# Editing an antibody Fv against a Microbacterium YCII-related domain-containing protein

Target, the YCII-related domain-containing protein: MTGEVEENAGMMQFDDLVFVRLIRVADRPTLDAAEGTRVQDAHLAYIHELWRRGVLIAAGPVDDGGEVVGISVMTCPMEEARVLVAADPGVQAGRFTPELTAWQVPAGMLVGGPGVPPRSVAEVLGNS

Starting Fv: VH: QVQLQESGGGLVNLGGSMTLSCVASGFRSNYNLYSWVRQTPEKTLELVAAILPAYDLRYYPDTLKGRVTISRDNAKKTLYLQMSSLNFEDTALYYCARRNNRKGAFEYWGQGTTVTVSS VL: DIELTQSPPSLPVSLGDQVSISCRSSQSYNPNNEIAILHWYLQKPGQSPKLVIYKVSNRLSGVPDRFSGSGSGTDFTLKISRVAAEDLGLYFCSQTVLLRRTFGSGTKLEIK

Modelled complex:
């Protein structure tokens, strides 16, 4: 239990992250405000729960006119991330599809901050 | 530095259509709630449409549904309002407005653009 | 769904008066766990509306302390303790629920 577990002494360490892109489903129908809010609330609550469990350190919307509508950074292994992201209520409702990329970052370079992700559209809009 | 500038108003025929634009500049982030609010000749304020672009959510009053569309071109930082089947009750001063995150209120308003519907 | 009733519709005053403007909401409770939030705006002639009070009682930066907002449930009040010339104009309350905004009918504060 010695030489092989030396961690390649002198080698830089990397953190293994999962970079998640949520891709807009082409030609998806527009939901009415109430239905759209319910789906978005479920998605936000799910993202908050992943963050609370410690497997997600960043998440946010993308609105640049392109296909990507959200990005997340997860800290769990890829196989687990695949399962967790597939269970996203937004994915299950056909609003977006996930694309996952293995992403290595120098150890400690990217860590979760003190920010708390919202649980609902009402929380984002400050309706407390 | 923060500015909202409406354009596209004018005289339109009964039953016609209009498209209004609002350039929203100087904001630190473009992720927020945007809306069109109109003021009638009687000075009544009413919401015409709202959009939360980040979540692809839109709201229209029931009386306007089906003939109003709000949209945002993020690259141009421009908010749009399209309204069709115009009637005399649509004559108004049209403002664009943007919410303040912490206050939850529409703190930022443009100067408005006037739409006059005539026969 | 929400109606806001403002009173009075016109409020003639002398400078230095203390005045109150009332705003009554048709609904204080949102069954979808949405919290209705009430704001006050002042619109001077030829200008766009300007926020004065947000979330019932909070003055916007730069608004004098002679302005105060209060209320709960369905009944809300804007009070101006010593009306100044720059306070004259059209006052609106507004209630927000998610993306929806409702405006009161307006109260014109003017010199008698």
């Amino acid at each position: 239990m010695t030489g092989e577990v030396e961690e390649n002494a002198g080698m830089m360490q990397f953190d293994d992250l999962v970079f998640v892109r949520l891709i807009r489903v082409a030609d998806r129908p527009t939901l009415d405000a109430a239905e759209g809010t319910r789906v978005q609330d479920a998605h936000l609550a799910y993202i908050h729960e992943l963050w609370r469990r410690g497997v997600l350190i960043a998440a946010g919307p993308v609105d640049d006119g392109g296909e990507v509508v959200g990005i997340s950074v997860m800290t769990c292994p890829m196989e687990e991330a695949r399962v967790l992201v597939a269970a996203d209520p937004g994915v299950q409702a056909g609003r977006f599809t996930p694309e996952l990329t293995a992403w290595q970052v120098p150890a400690g370079m990217l860590v979760g901050g003190p920010g708390v992700p919202p649980r609902s559209v009402a929380e984002v809009l400050g309706n407390s | 530095q923060v500015q909202l500038q409406e354009s596209g108003g004018g005289l339109v025929n009964l039953g016609g259509s209009m498209t209004l634009s609002c350039v929203a500049s100087g904001f630190r982030s473009n992720y927020n709630l945007y809306s069109w609010v109109r003021q009638t000749p009687e000075k009544t304020l009413e919401l015409v449409a709202a959009i939360l672009p980040a979540y692809d959510l839109r709201y229209y009053p029931d009386t306007l549904k089906g003939r109003v569309t709000i949209s945002r071109d993020n690259a141009k930082k421009t908010l749009y309002l399209q309204m069709s089947s115009l009637n005399f009750e649509d004559t108004a001063l049209y403002y664009c407005a943007r919410r303040n995150n912490r206050k939850g209120a529409f703190e930022y308003w443009g100067q408005g653009t006037t739409v006059t519907v005539s026969s | 769904d929400i109606e806001l009733t403002q009173s009075p519709p016109s409020l003639p005053v002398s400078l230095g008066d203390q005045v109150s403007i009332s705003c009554r909401s048709s609904q204080s409770y949102n069954p979808n766990n949405e919290i209705a939030i009430l704001h006050w705006y002042l619109q001077k002639p030829g200008q766009s509306p300007k926020l004065v009070i947000y979330k019932v009682s909070n003055r916007l930066s730069g608004v004098p302390d002679r302005f105060s907002g209060s209320g709960s449930g369905t009944d809300f009040t804007l009070k101006i303790s010593r009306v100044a010339a720059e306070d004259l104009g059209l006052y609106f309350c507004s209630q927000t629920v998610l993306l929806r905004r409702t405006f009161g009918s307006g109260t014109k504060l003017e010199i008698k």

The site combines a helical surface (target A33, G36, T37, Q40 and L44), the basic pair R24/R28, the P61–D63 stretch, and the C-terminal helix and tail, V121–S128. Numbering is sequential along each chain, with no antibody scheme. All structures and binding outcomes here are computed, not measured.

## Variant 1: heavy-chain Y55S

Predicted affinity with Y55S falls far below the starting design, our initial reference. This CDR-H2 tyrosine lies against target Q40, L44, P61 and V124. Serine probably cannot span that largely hydrophobic patch, though the variant gives no reliable pose to inspect.

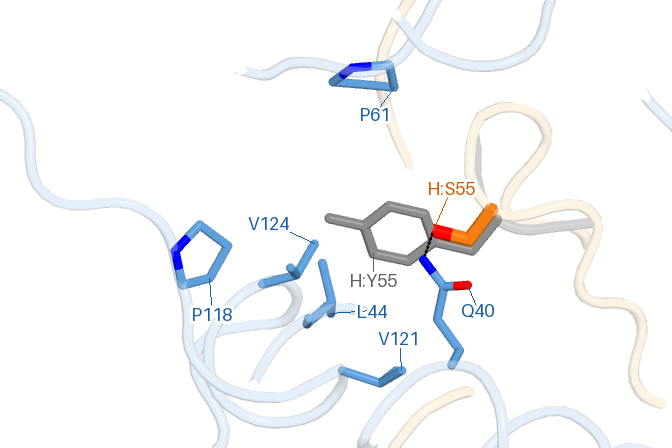
Heavy-chain Y55S near target Q40, L44, P61 and V124, with the old side chain gray, the new one orange and target residues blue. Only one of the repeated predictions is pictured each time, with dashes for its possible hydrogen bonds; the discussion ignores those that don't recur across predictions.

## Variant 2: heavy-chain G104A

G104A is expected to strengthen the complex greatly. Like glycine, alanine at this CDR-H3 position only grazes target L125. The gains appear elsewhere, as the backbones of light-chain I35, T96 and L98 hydrogen-bond to target N127. The methyl group may steady the loop and help seat the target's tail. This becomes the reference.

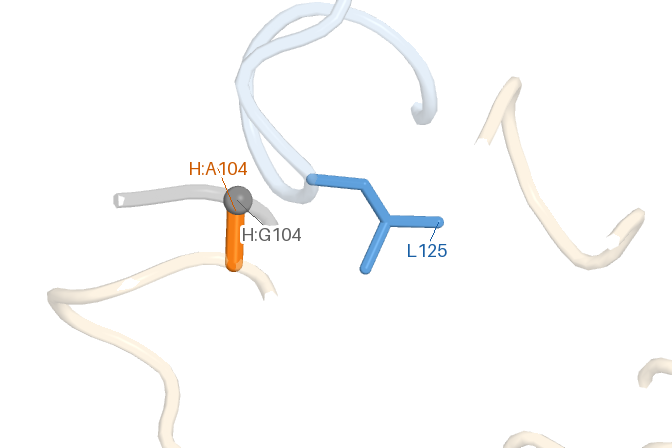
Heavy-chain G104A beside target L125.

## Variant 3: heavy-chain P53E/Y55S, light-chain I35Y

Modelled binding worsens sharply with this set, and no dependable pose emerges. It removes the heavy-chain Y55 ring again, puts an acid near target D63, and replaces a CDR-L1 isoleucine that rests on target N127 and S128. Y55S is damaging alone, so it may account for the result without help from the others.

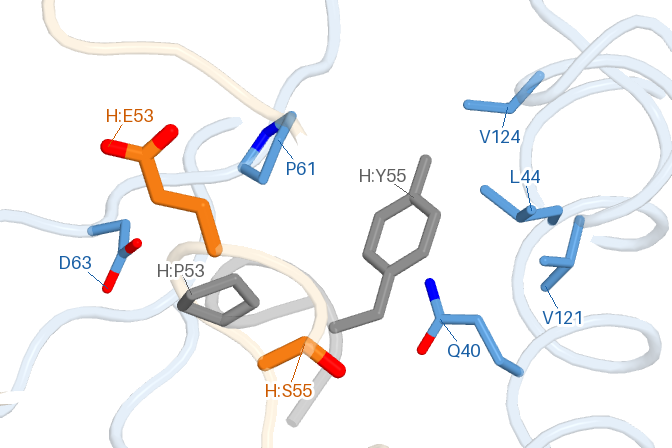
Heavy-chain P53E/Y55S overlaid on the reference pose, near target Q40, L44, P61 and D63.

## Variant 4: heavy-chain Y55W

Y55W underperforms the reference in predicted binding. Tryptophan keeps the contacts with target Q40, L44, V121 and V124 but loses P61. Heavy-chain L57 gains target Q40, while heavy-chain L52 leaves target L125. The larger ring seems to shift how CDR-H2 sits.

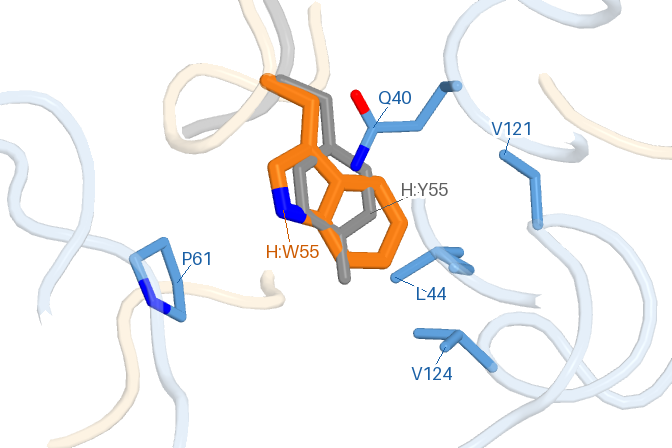
Heavy-chain Y55W among target Q40, L44, P61, V121 and V124.

## Variant 5: heavy-chain Y59F, light-chain I37F/L99I

According to the prediction, these edits make the binder worse at holding the target. Heavy-chain F59 retains the contact with target A33, which light-chain I99 now also reaches. Light-chain position 37 switches from target G126 to N127, and light-chain I35 and T96 lose their hydrogen bonds to that asparagine. A disturbed tail is a plausible cause, but no edit is isolated.

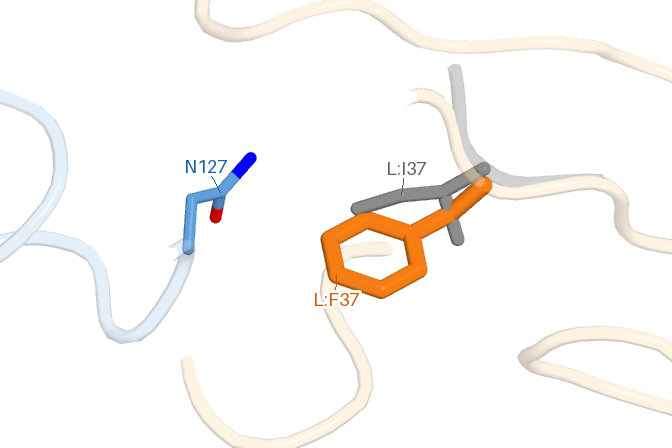
Light-chain I37F beside target N127, with the old binder overlaid on the new pose.

## Variant 6: heavy-chain N30I/L52S/R99E

After these edits, the binder is predicted to hold on far more loosely than the reference. Beforehand, heavy-chain N30 only skims target D63, while heavy-chain L52 and R99 both lean on target L125, the arginine also bonding to its backbone. The variant cannot be placed reliably, but a serine and an acid would likely make poor surroundings for that leucine.

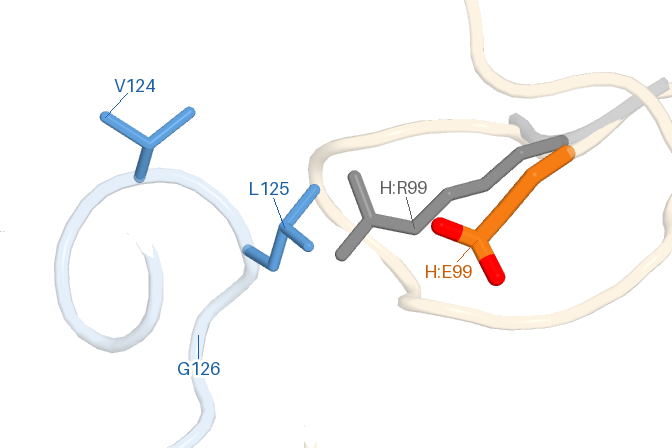
Heavy-chain R99E overlaid on the reference pose, near target V124, L125 and G126.

## Variant 7: light-chain Y29R

Computed affinity with Y29R shows no real departure from the reference. Neither side chain at this CDR-L1 position keeps a lasting contact with the target, which probably explains why an added charge matters so little. The edit is not kept.

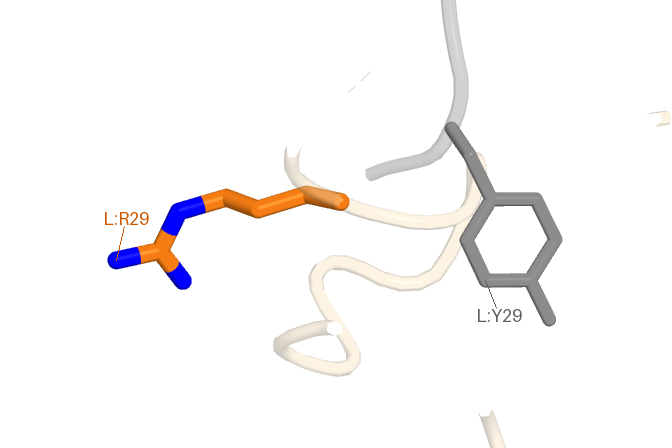
Light-chain Y29R, with no target residue close enough to draw.

## Variant 8: light-chain I35P

I35P is expected to weaken the complex severely. The isoleucine touches target N127 and S128 and hydrogen-bonds to N127 through its backbone. Proline keeps none of this, and light-chain T96 and L98 also lose their bonds to target N127. Proline lacks an amide hydrogen and constrains the loop, and either property could undo this network.

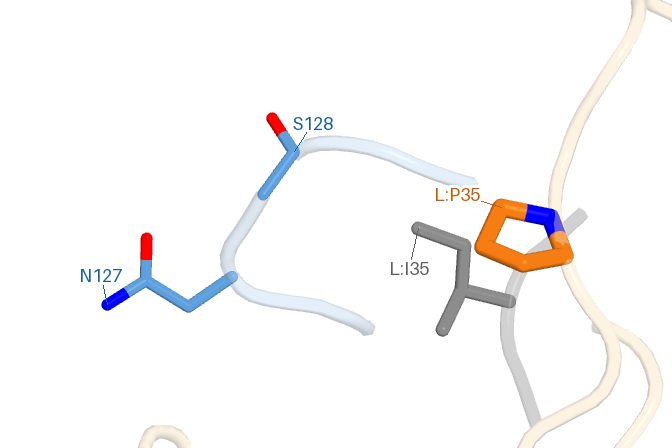
Light-chain I35P beside target N127 and S128.

## Variant 9: light-chain I35H

Predicted binding with I35H worsens, though less than with proline. Histidine still touches target N127 and bonds to its side chain, but loses the backbone-to-backbone bond and the contact with target S128. An ordinary backbone seems insufficient here, and isoleucine's shape probably matters too.

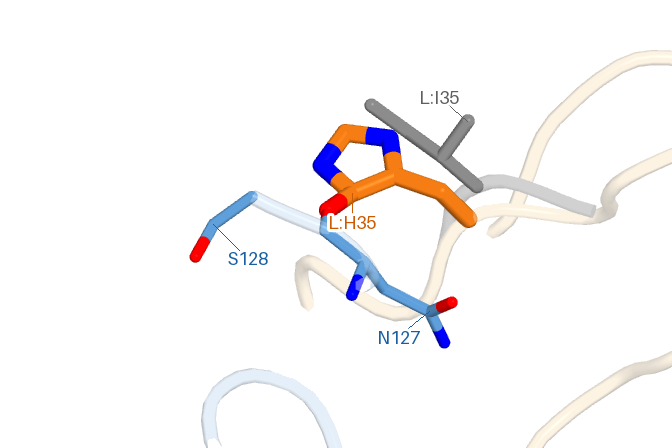
Light-chain I35H beside target N127 and S128.

## Variant 10: heavy-chain N30R/A104L, light-chain L99W

This set trails the reference in modelled binding. Heavy-chain L104 reaches target G126 and light-chain W99 meets target L125, where their predecessors hardly made contact. Heavy-chain R30 only brushes target P61, while heavy-chain R72 gains a salt bridge to target D63. However, light-chain I35 loses its hydrogen bonds to target N127. The added bulk may displace the tail, though the edits cannot be judged separately.

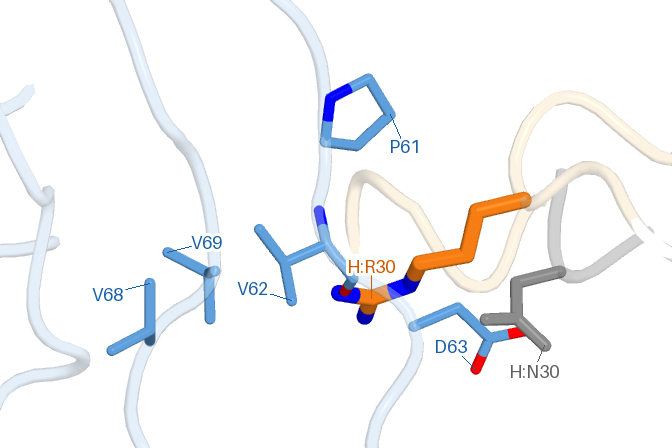
Heavy-chain N30R near target P61, V62 and D63.

## Variant 11: heavy-chain R99Q

According to the prediction, R99Q makes the binder better at holding the target. Glutamine gives up arginine's packing against target L125 but keeps the hydrogen bond to its backbone. Nearby in CDR-H3, heavy-chain N101 now nestles against target V124 and L125 and bonds to the V124 backbone.

A smaller, neutral side chain may let the loop close in. That apparently outweighs losing part of the light-chain bonding to target N127 and the contact between heavy-chain Y55 and target V121. The reference now carries heavy-chain R99Q/G104A.

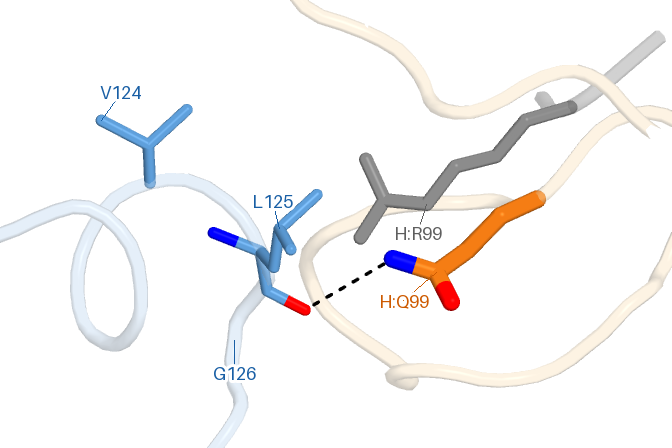
Heavy-chain R99Q near target V124, L125 and G126.

## Variant 12: heavy-chain Y55W on the R99Q background

After Y55W, the modelled hold is looser than the reference's. The ring trades target P61 for V121, heavy-chain L57 gains target Q40, and heavy-chain N74 adds a hydrogen bond to target D63. These contacts do not clearly explain the decline, but tyrosine is preferred in both backgrounds.

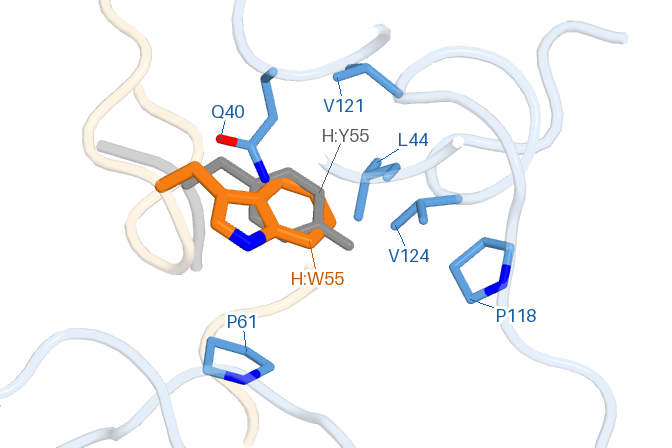
Heavy-chain Y55W near target Q40, L44, P61, V121 and V124.

## Variant 13: heavy-chain D56E, light-chain N32D/E34Y

Predicted affinity with this set is about level with the reference. Heavy-chain E56 preserves the salt bridges to target R24 and R28 and adds packing against R24. Light-chain position 32 still makes no stable contact, light-chain Y34 newly reaches target A122, and light-chain L98 gains target T37 and V121. The extra contacts bring no clear benefit, and the set is not carried forward.

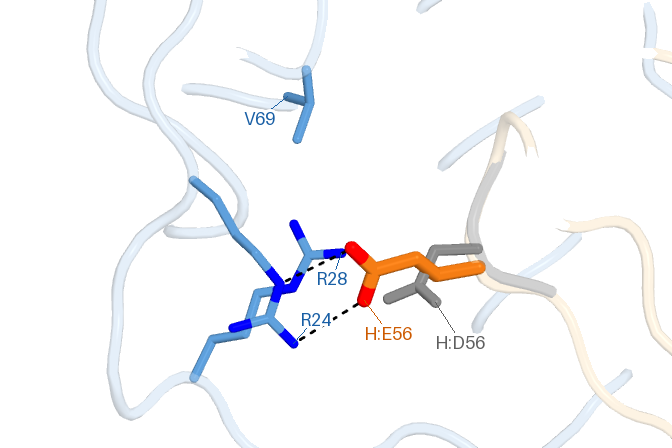
Heavy-chain D56E near target R24, R28 and V69.

## Variant 14: heavy-chain Y55F/D56W/Q99L

These edits are expected to weaken the complex. Heavy-chain F55 swaps target P61 for V121 and bonds through its backbone to target R95. Heavy-chain W56 lies against target R24, R28 and V69 but cannot form the salt bridges. Heavy-chain L99 touches target L125 without the hydrogen bond, and heavy-chain N101 loses its packing. Trading polar partners for hydrophobic contact probably costs more than it returns, although each edit's share is unknown.

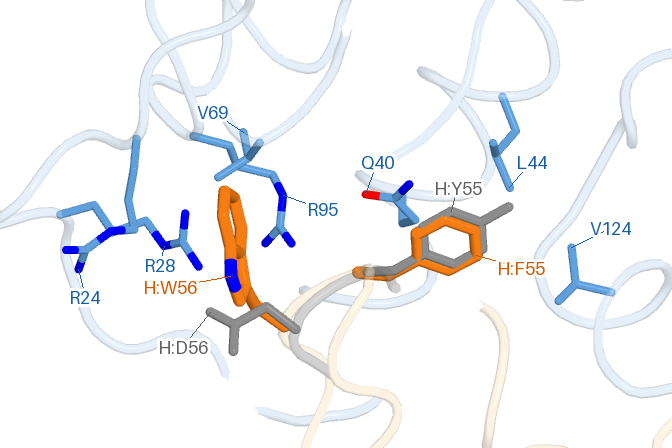
Heavy-chain Y55F/D56W near target R24, R28, Q40, L44, R95 and V124.

## Variant 15: heavy-chain Y31L/D56E/R58I

Predicted binding improves with this set. In CDR-H1, heavy-chain L31 keeps target P61 but releases V124. Heavy-chain E56 again retains the salt bridges and rests against target R24, while heavy-chain position 58 remains marginal to target A33.

Elsewhere, heavy-chain N30 gains hydrogen bonds to target V62 and D63, as heavy-chain N74 loses its bond to the D63 backbone. Heavy-chain Y55 trades target P61 for V121, so that trade alone is unlikely to explain the tryptophan results. The smaller leucine may let CDR-H1 settle closer, but the credit belongs to the whole set, which is kept.

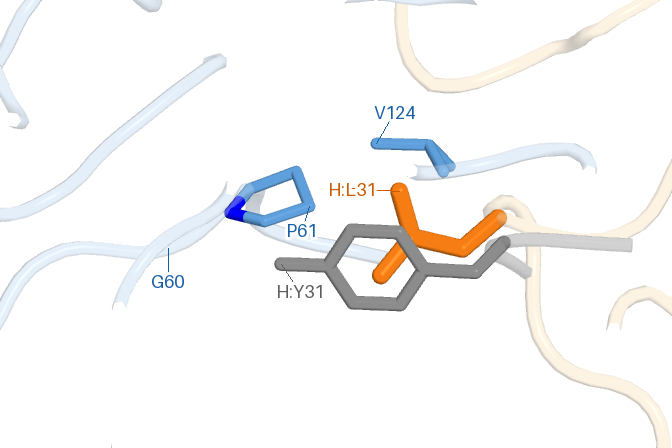
Heavy-chain Y31L near target G60, P61 and V124.

## The resulting design and what the target favors

The best design overall carries heavy-chain Y31L/D56E/R58I/R99Q/G104A with an unchanged light chain. It is predicted to bind far better than the start, and its interface is modelled with confidence.

Final Fv: VH: QVQLQESGGGLVNLGGSMTLSCVASGFRSNLNLYSWVRQTPEKTLELVAAILPAYELIYYPDTLKGRVTISRDNAKKTLYLQMSSLNFEDTALYYCARQNNRKAAFEYWGQGTTVTVSS VL: DIELTQSPPSLPVSLGDQVSISCRSSQSYNPNNEIAILHWYLQKPGQSPKLVIYKVSNRLSGVPDRFSGSGSGTDFTLKISRVAAEDLGLYFCSQTVLLRRTFGSGTKLEIK

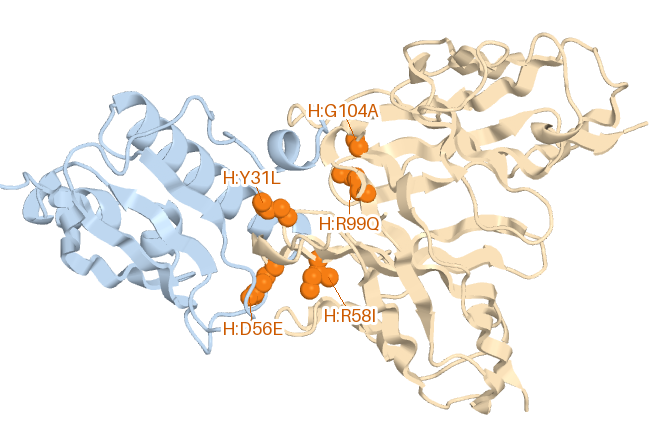
The whole final complex, with the target pale blue, the binder pale orange and the changed side chains as orange spheres.

The predictions favor tyrosine at heavy-chain 55, facing target Q40, L44, V121 and V124, with heavy-chain L52 and L57 supplying hydrophobic contacts nearby. Heavy-chain 56 appears to suit either acid, paired with target R24 and R28. Leucine at heavy-chain 31 fits beside target P61, though it is supported only in combination.

Around the target's C-terminus, they favor glutamine at heavy-chain 99 for its bond to the target L125 backbone, and a small alanine at heavy-chain 104. Isoleucine is preferred at light-chain 35, with its backbone free to bond to target N127.

They disfavor serine or tryptophan at heavy-chain 55 and proline or histidine at light-chain 35. Combinations that crowd the tail or replace polar partners with hydrophobic side chains also fare worse, even when they add contacts.